# Editing a minibinder against a Macrococcus AHH domain-containing protein

The target is an AHH domain-containing protein from Macrococcus.

Target sequence: MRFDYGALLHSYVGDPPEWMVRPHAHHIIYKRGLGLEQRRLSKRGQEILRHYGIDPIKGPENLVWAPNIKGLHTAENLRKIVDELDAAHKNGTTKKDITKILKKYGEIAGNWS

Starting binder sequence: QTPKEYYEENDPIVWEVVNEMDENIPDEELIRESRKKLEEYPELSPTVVDQIIEGLKRQLAGLDQ

Backbone model:
Amino acid sequence: MRFDYGALLHSYVGDPPEWMVRPHAHHIIYKRGLGLEQRRLSKRGQEILRHYGIDPIKGPENLVWAPNIKGLHTAENLRKIVDELDAAHKNGTTKKDITKILKKYGEIAGNWS
Amino acid sequence: QTPKEYYEENDPIVWEVVNEMDENIPDEELIRESRKKLEEYPELSPTVVDQIIEGLKRQLAGLDQ
């Protein structure tokens, strides 16, 4: 049975932008990922988010409207985010700063083309 | 075309099918259920589905990352 992340995100922020092609509820740190590397990166990223009290699966901080188009869901894109989260975590950061990092990458994903 | 190329060409569909699966699902079950869902897309022939699934298997084995 599939959970409706689109409905959840809608409850947080309303409809996707009208201009967005193939809009979907995008997990900034992926919910699962497609392969071994993405899964490994996702688990690490989710571990960091949970450390700061962010629910990586249903939390609004990790969800954004983004176009489901070629090139968005890559290991490279995920690695950049996880590396930045990891660097911040290792230097001693806050939930507020982690949320800012997520917001930055959420905006990049939401404007993917 | 190679399995990698079929997988990448159909990336948005693959994401829709695969990433919506339970995050704790074992790889064998993920592959089986993903094939079943891909077969529901009328635009994907059985041969294309086979190639996409081979691409997924390669991704799960750490290839074509």
């Amino acid at each position: 049975m599939r959970f409706d992340y689109g409905a959840l995100l809608h409850s947080y922020v309303g409809d996707p932008p009208e201009w967005m092609v193939r809009p979907h509820a995008h997990h900034i740190i992926y919910k699962r990922g497609l392969g071994l590397e993405q899964r490994r990166l996702s688990k690490r990223g989710q571990e960091i988010l949970r450390h700061y009290g962010i629910d990586p699966i249903k939390g609004p901080e990790n969800l954004v409207w983004a176009p489901n188009i070629k090139g968005l869901h890559t290991a490279e894109n995920l690695r950049k985010i996880v590396d930045e989260l990891d660097a911040a975590h290792k230097n001693g950061t806050t939930k507020k700063d982690i949320t800012k990092i997520l917001k930055k990458y959420g905006e990049i994903a939401g404007n993917w083309s | 075309q190679t399995p990698k190329e079929y997988y990448e060409e159909n990336d948005p569909i693959v994401w829709e099918v695969v990433n919506e699966m339970d995050e704790n699902i074992p790889d064998e079950e993920l592959i089986r259920e993903s094939r079943k869902k891909l077969e529901e897309y009328p635009e994907l022939s059985p041969t294309v589905v086979d190639q996409i699934i081979e691409g997924l298997k390669r991704q799960l084995a750490g290839l074509d990352q």

Every structure and binding outcome described here is a computational prediction rather than a measurement.

## Round 1: W15Y

In the starting design, the first parent, helix 1 residue Trp15 packs against the target's Tyr30, Gly33, Leu34 and His73 and hydrogen-bonds to His73. In the predictions, W15Y seems to hurt binding, and it is dropped. Tyrosine keeps only the packing on Leu34 and His73. Its single ring probably cannot span the surface that tryptophan covers.

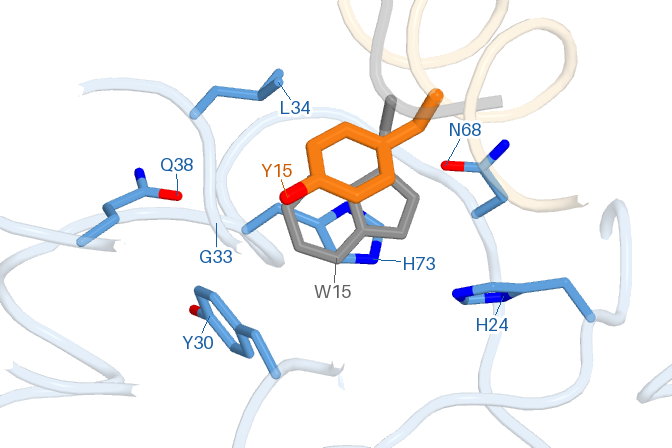
W15Y near target Tyr30, Gly33, Leu34 and His73, with the old side chain gray, the new one orange and target residues blue. Dashes in these pictures mark polar contacts in a single prediction; the discussion ignores those that don't recur across predictions.

## Round 2: W15Q + E16N + M21I

Beside the binder's Trp15, Glu16 forms a salt bridge with target Arg22, while Met21, in the following loop, hydrogen-bonds through its backbone to target Lys31. Predicted binding with these edits worsens sharply, and the parent stays. The variant finds no reliable placement. Losing both an aromatic ring and a complementary charge is a plausible cause, though the effects cannot be separated.

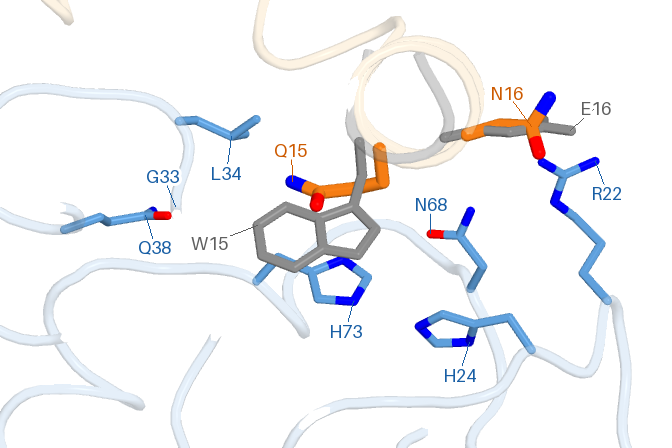
W15Q and E16N laid onto the parent's pose, near target Arg22, Leu34 and His73.

## Round 3: V18T + E23D + L60R

Binder Val18, in helix 1, packs on target Leu34. Glu23, in the loop, pairs with target Lys31 and rests against Arg32, and Leu60, in helix 3, grazes that same target loop. The variant's modelled grip is looser than before, so it is set aside. Its position on the target is uncertain. A more polar residue beside Leu34, a shorter acid or a positive charge near target arginines could each contribute.

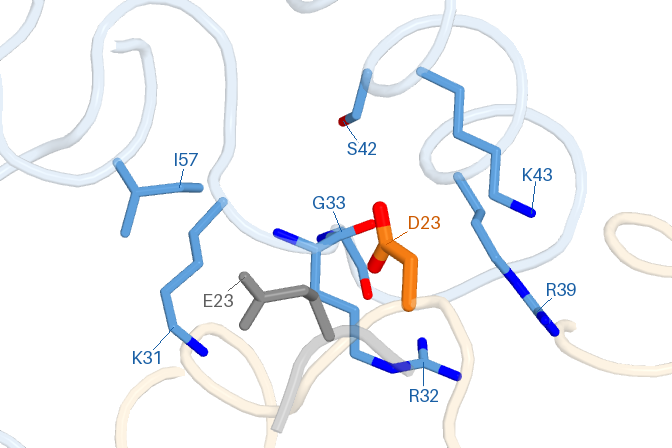
E23D laid onto the parent's pose, near target Lys31 and Arg32.

## Round 4: V14E + N19M + L30K

In helix 1, Val14 touches target Leu34, and Asn19 hydrogen-bonds with target Lys31, Arg32 and Gly33. In helix 2, Leu30 lies against target Arg32. This combination is predicted to worsen binding greatly and is not kept. No dependable pose emerges. The edits put charges beside a leucine and an arginine and remove a hydrogen-bonding amide, any of which might be costly.

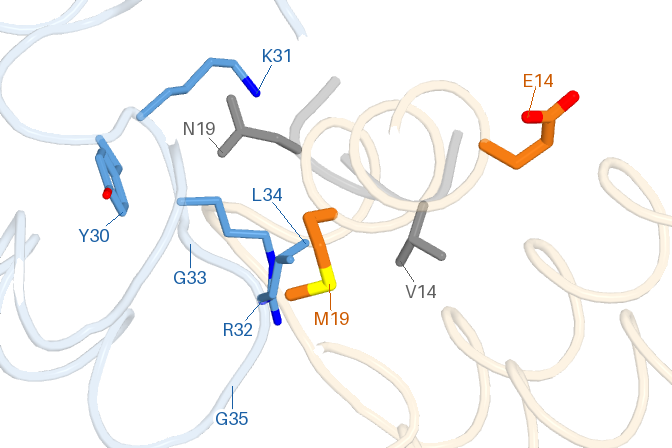
N19M and V14E laid onto the parent's pose, near target Lys31, Arg32, Gly33 and Leu34.

## Round 5: I13L + V14S + E23K

Binder Ile13, in helix 1, has no lasting target contact, whereas Val14 meets target Leu34 and Glu23 pairs with target Lys31. The variant shows much poorer predicted binding, and the parent stands. Again the binder cannot be placed with confidence. Lys23 may be repelled by target Lys31 and Arg32, and serine offers Leu34 little nonpolar surface, but neither edit is tested alone.

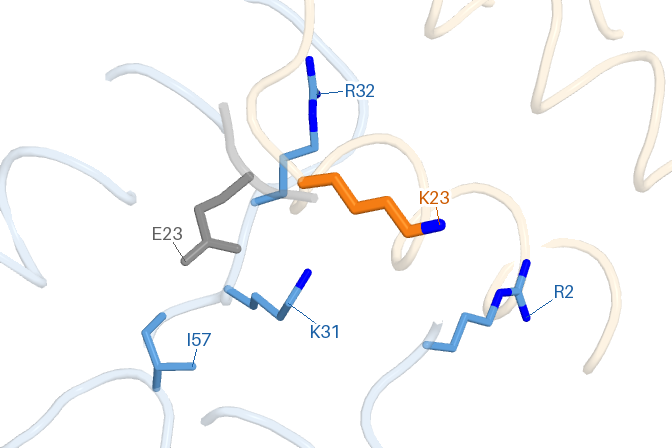
E23K laid onto the parent's pose, near target Lys31 and Arg32.

## Round 6: Q59R

Gln59, in helix 3, makes a backbone-to-backbone hydrogen bond with target Leu36. When Q59R is introduced, predicted binding is greatly improved, and the variant becomes the parent.

Arg59 packs on target Leu34, presumably using the nonpolar stem of its side chain. Elsewhere, backbone hydrogen bonds form from binder Val18, Glu20 and Asp22 to target Lys31, Phe3 and Met1, respectively, while binder Tyr7 and Val14 leave Leu34. The gain may owe as much to this reseating as to arginine's own contact.

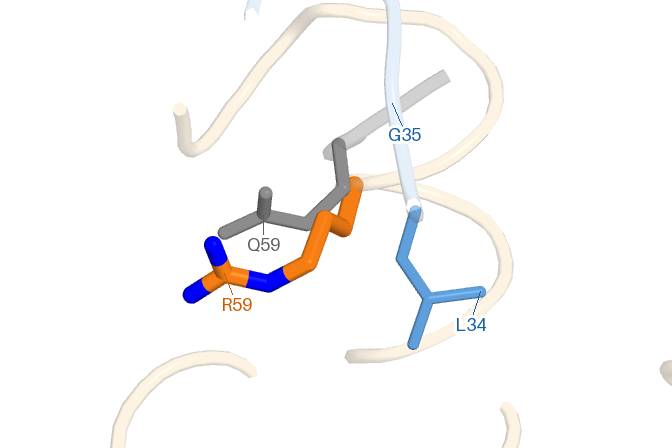
Q59R beside target Leu34 and Gly35.

## Round 7: W15H + E16A + L56N

In the new parent, Trp15 sits against target Tyr30, Leu34 and His73, Glu16 pairs with target Arg22, and Leu56, in helix 3, brushes target Leu34. These edits seem to hurt predicted binding badly and are discarded. The model settles on no convincing arrangement. As in round 2, the large ring and the neighboring acid disappear together, suggesting that at least one matters, although Asn56 may share the blame.

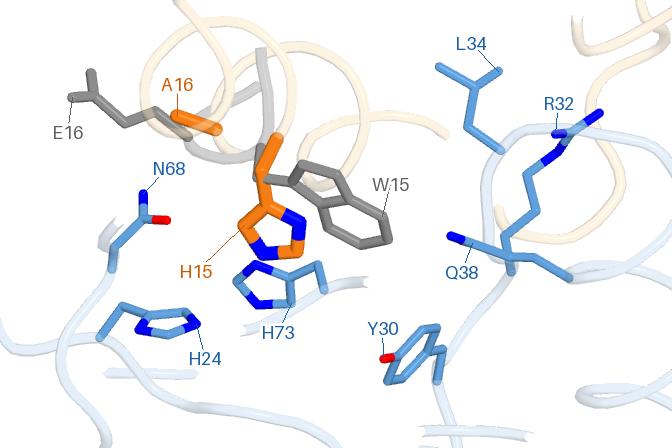
W15H and E16A near target Tyr30, Leu34 and His73.

## Round 8: N19Q + M21I + Q65H

Binder Asn19 now only skims target Tyr5, His24, Lys31 and Asn68. Met21 retains its backbone bond to target Lys31, and the terminal Gln65 lightly touches target residues 35 to 37. Computed binding with these edits worsens greatly, leaving the parent in place.

Gln19 hydrogen-bonds to target Lys31 and Arg32, but Ile21 and His65 make no consistent contact, and the three backbone bonds gained in round 6 are lost. Isoleucine, branched close to the backbone, might reshape the loop, though its role is not isolated.

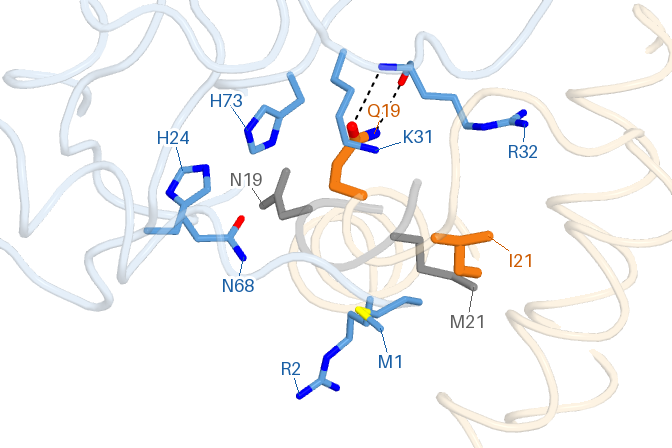
N19Q and M21I near target Met1, Arg2, Lys31 and Arg32.

## Round 9: K37I

Lys37, in helix 2, has no steady target contact in the parent. The K37I variant's predicted grip is far looser than before, and the edit is rejected. Ile37 just reaches target Arg2, while binder Glu33 loses its salt bridge to Arg2 and Asp22 stops packing on target Met1. Lysine may help organize these nearby acids, but the direct contacts do not explain so large a drop.

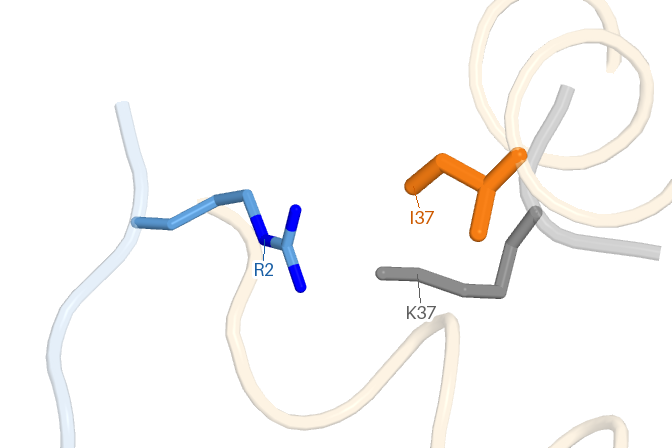
K37I near target Arg2, with the parent laid onto the new pose.

## Round 10: L60M

Binder Leu60 packs on target Leu34. Consider L60M, which tends to leave predicted binding about where it is, so the parent is retained. Met60 only grazes target Gly35 and Leu36. The three backbone bonds from round 6 disappear, but binder Trp15 adds contacts with target Gly33 and His73, and Glu23 regains its salt bridge to Lys31. These changes may offset each other, so losing those backbone bonds need not be harmful in itself.

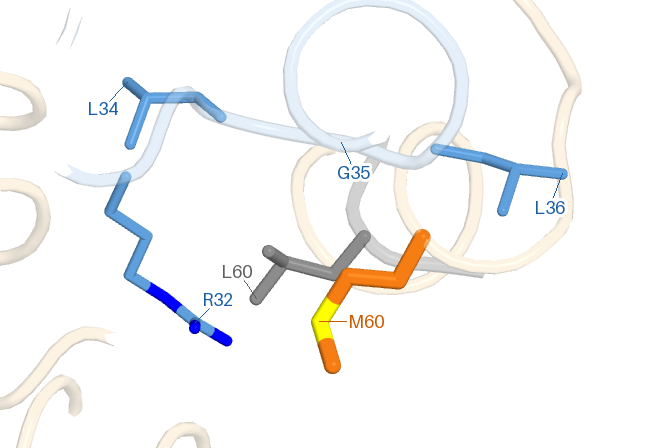
L60M near target Leu34, Gly35 and Leu36.

## Round 11: E8W

Glu8, early in helix 1, makes slight contact with target Lys70. The E8W variant shows poorer predicted binding and is not carried forward. Trp8 packs on target Lys70 and Gly71, but the binder's Asp22 and Ile25 stop packing on target Met1 and Arg32. The added bulk may unsettle the rest of the interface, and it replaces a charge that complements Lys70.

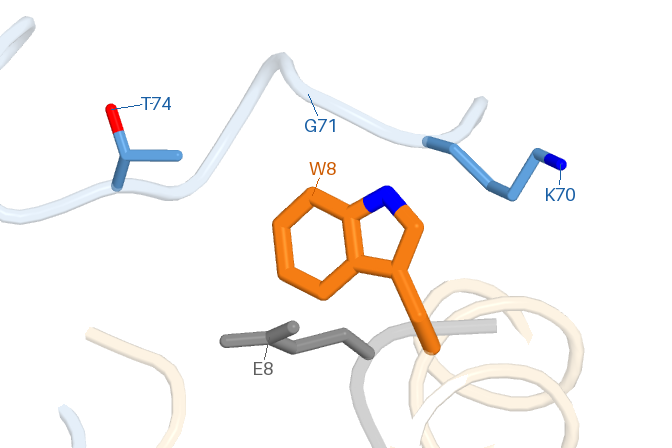
E8W beside target Lys70 and Gly71.

## Round 12: E20Q + E23G + K57R

Glu20, at the end of helix 1, has a salt bridge to target Arg2 and a backbone bond to Phe3. Binder Glu23 packs on target Lys31 and Ile57, and binder Lys57, in helix 3, makes no steady contact. When these edits enter the parent, predicted binding is improved, and all three are carried forward.

Gln20 hydrogen-bonds to Arg2 and keeps the Phe3 bond, Gly23 scarcely meets Lys31, and Arg57 stays out of contact. Glycine may let the loop settle more comfortably, but the contacts offer no clear explanation, and no single edit can take the credit.

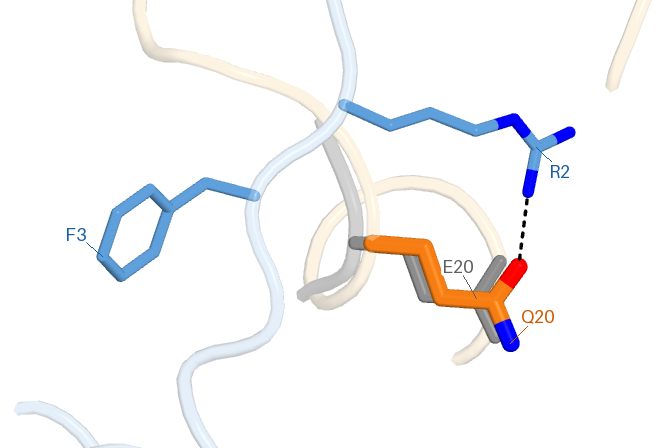
E20Q beside target Arg2 and Phe3.

## Round 13: G23E + I25L + K37I

In the binder's loop, Gly23 lightly touches target Lys31, and Ile25 bonds through its backbone to target Arg32. Lys37 has no stable target partner. This set seems to hurt predicted binding severely and is dropped.

Glu23 packs on target Lys31 and Ile57 again, Leu25 keeps the backbone bond, and Ile37 packs on target Arg2. Binder Glu9 loses its salt bridge to target Lys70. K37I is a likely contributor, given its effect alone in round 9.

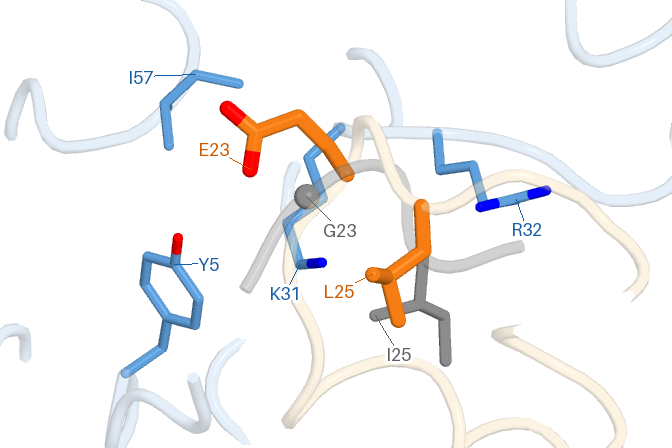
G23E and I25L near target Lys31, Arg32 and Ile57.

## Round 14: L30F

Binder Leu30 sits just within reach of target Arg32 and Leu34. Modelled binding with L30F worsens markedly, so leucine stays. Phe30 packs on both residues, yet binder Glu9 and Pro12 lose contact with target Lys70, and Val18 loses its bond to Lys31. The larger ring may nudge helix 1 out of its preferred position.

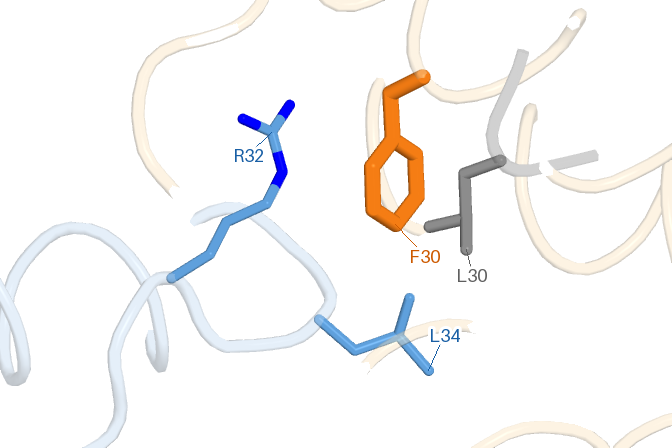
L30F beside target Arg32 and Leu34.

## Round 15: M21I + G23E + L30F

Binder Met21 bonds through its backbone to target Lys31, while Gly23 and Leu30 make only glancing contact with that target loop. The variant's computed grip is much looser than before, and the parent is kept.

Ile21 preserves the backbone bond, Glu23 forms a salt bridge with target Lys31, and Phe30 packs on Arg32. However, the binder's Glu9 and Val18 lose the same bonds as in round 14. L30F could account for the decline, leaving the other edits' effects uncertain.

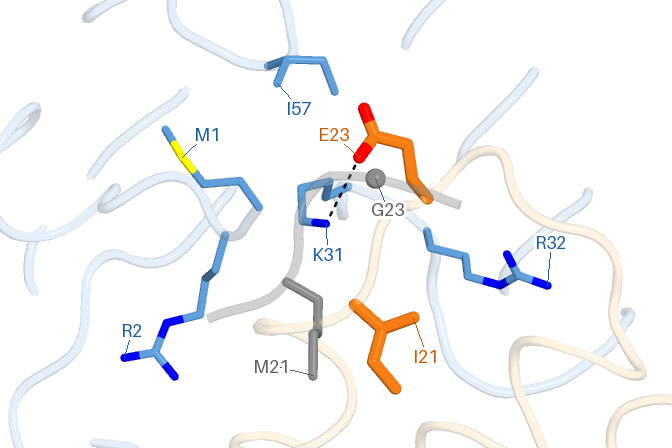
G23E and M21I near target Lys31, Arg32 and Ile57.

## Round 16: D27H + R59E + L60R

Asp27, in helix 2, forms a salt bridge with target Arg32, and binder Arg59 and Leu60 both pack on target Leu34. Together, these edits are predicted to worsen binding greatly, and they are not adopted.

The binder shifts on the target. Glu59 pairs with target Arg32 and Arg39, but His27 and Arg60 find no steady partners, and binder Glu9, Val18 and Gln20 lose bonds. The new salt bridges apparently cannot repay the loss of the earlier arrangement.

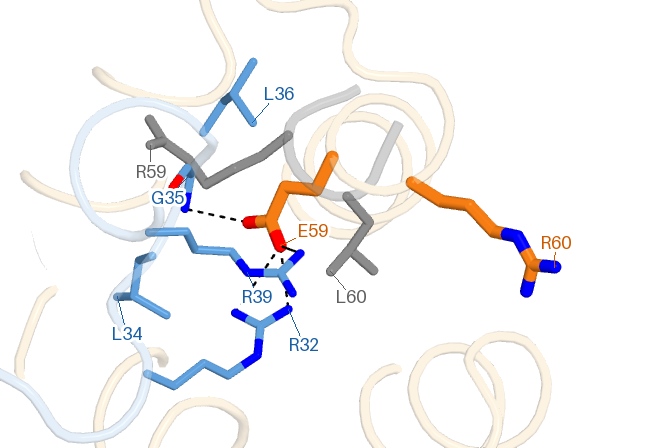
R59E and L60R near target Arg32, Leu34 and Arg39, with the parent laid onto the new pose.

## The final design

The best design overall is the round 12 variant, carrying E20Q + E23G + K57R + Q59R. Its interface is modelled with confidence, and its predicted binding is far better than that of the starting design.

Final binder sequence: QTPKEYYEENDPIVWEVVNQMDGNIPDEELIRESRKKLEEYPELSPTVVDQIIEGLRRRLAGLDQ

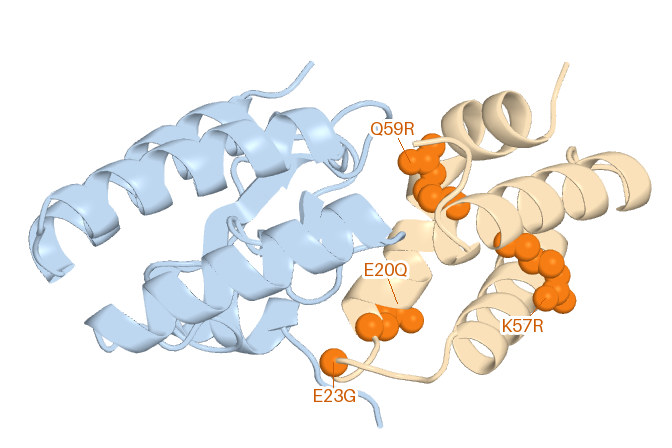
The whole final complex, with the target pale blue, the binder pale orange and side chains that differ from the start as orange spheres.

## What this target wants from a binder

The predictions favor nonpolar packing around target Leu34, supplied by binder Trp15, Val18, Leu60 and probably the stem of Arg59. The evidence is clearest for tryptophan at 15, which also reaches target Tyr30 and His73, and arginine at 59. Methionine is tolerated at 60.

Around that center, the favored design offers acids at 9, 16 and 27 to target Lys70, Arg22 and Arg32, although none is tested alone. Binder Pro12 fits against target Asn68, Ile69 and Lys70. Binder residues 18, 20, 21, 22 and 25 make backbone bonds to target Met1, Phe3, Lys31 and Arg32, so loop shape probably matters. Glutamine at 20 and glycine at 23 are supported only as a set with arginine at 57.

The predictions argue against tyrosine at 15, tryptophan at 8, phenylalanine at 30 and isoleucine at 37. They also discourage, less directly, charged or polar replacements for the nonpolar residues facing Leu34. A new local contact often accompanies poorer predicted binding, so each edit is best judged by its effect on the whole interface.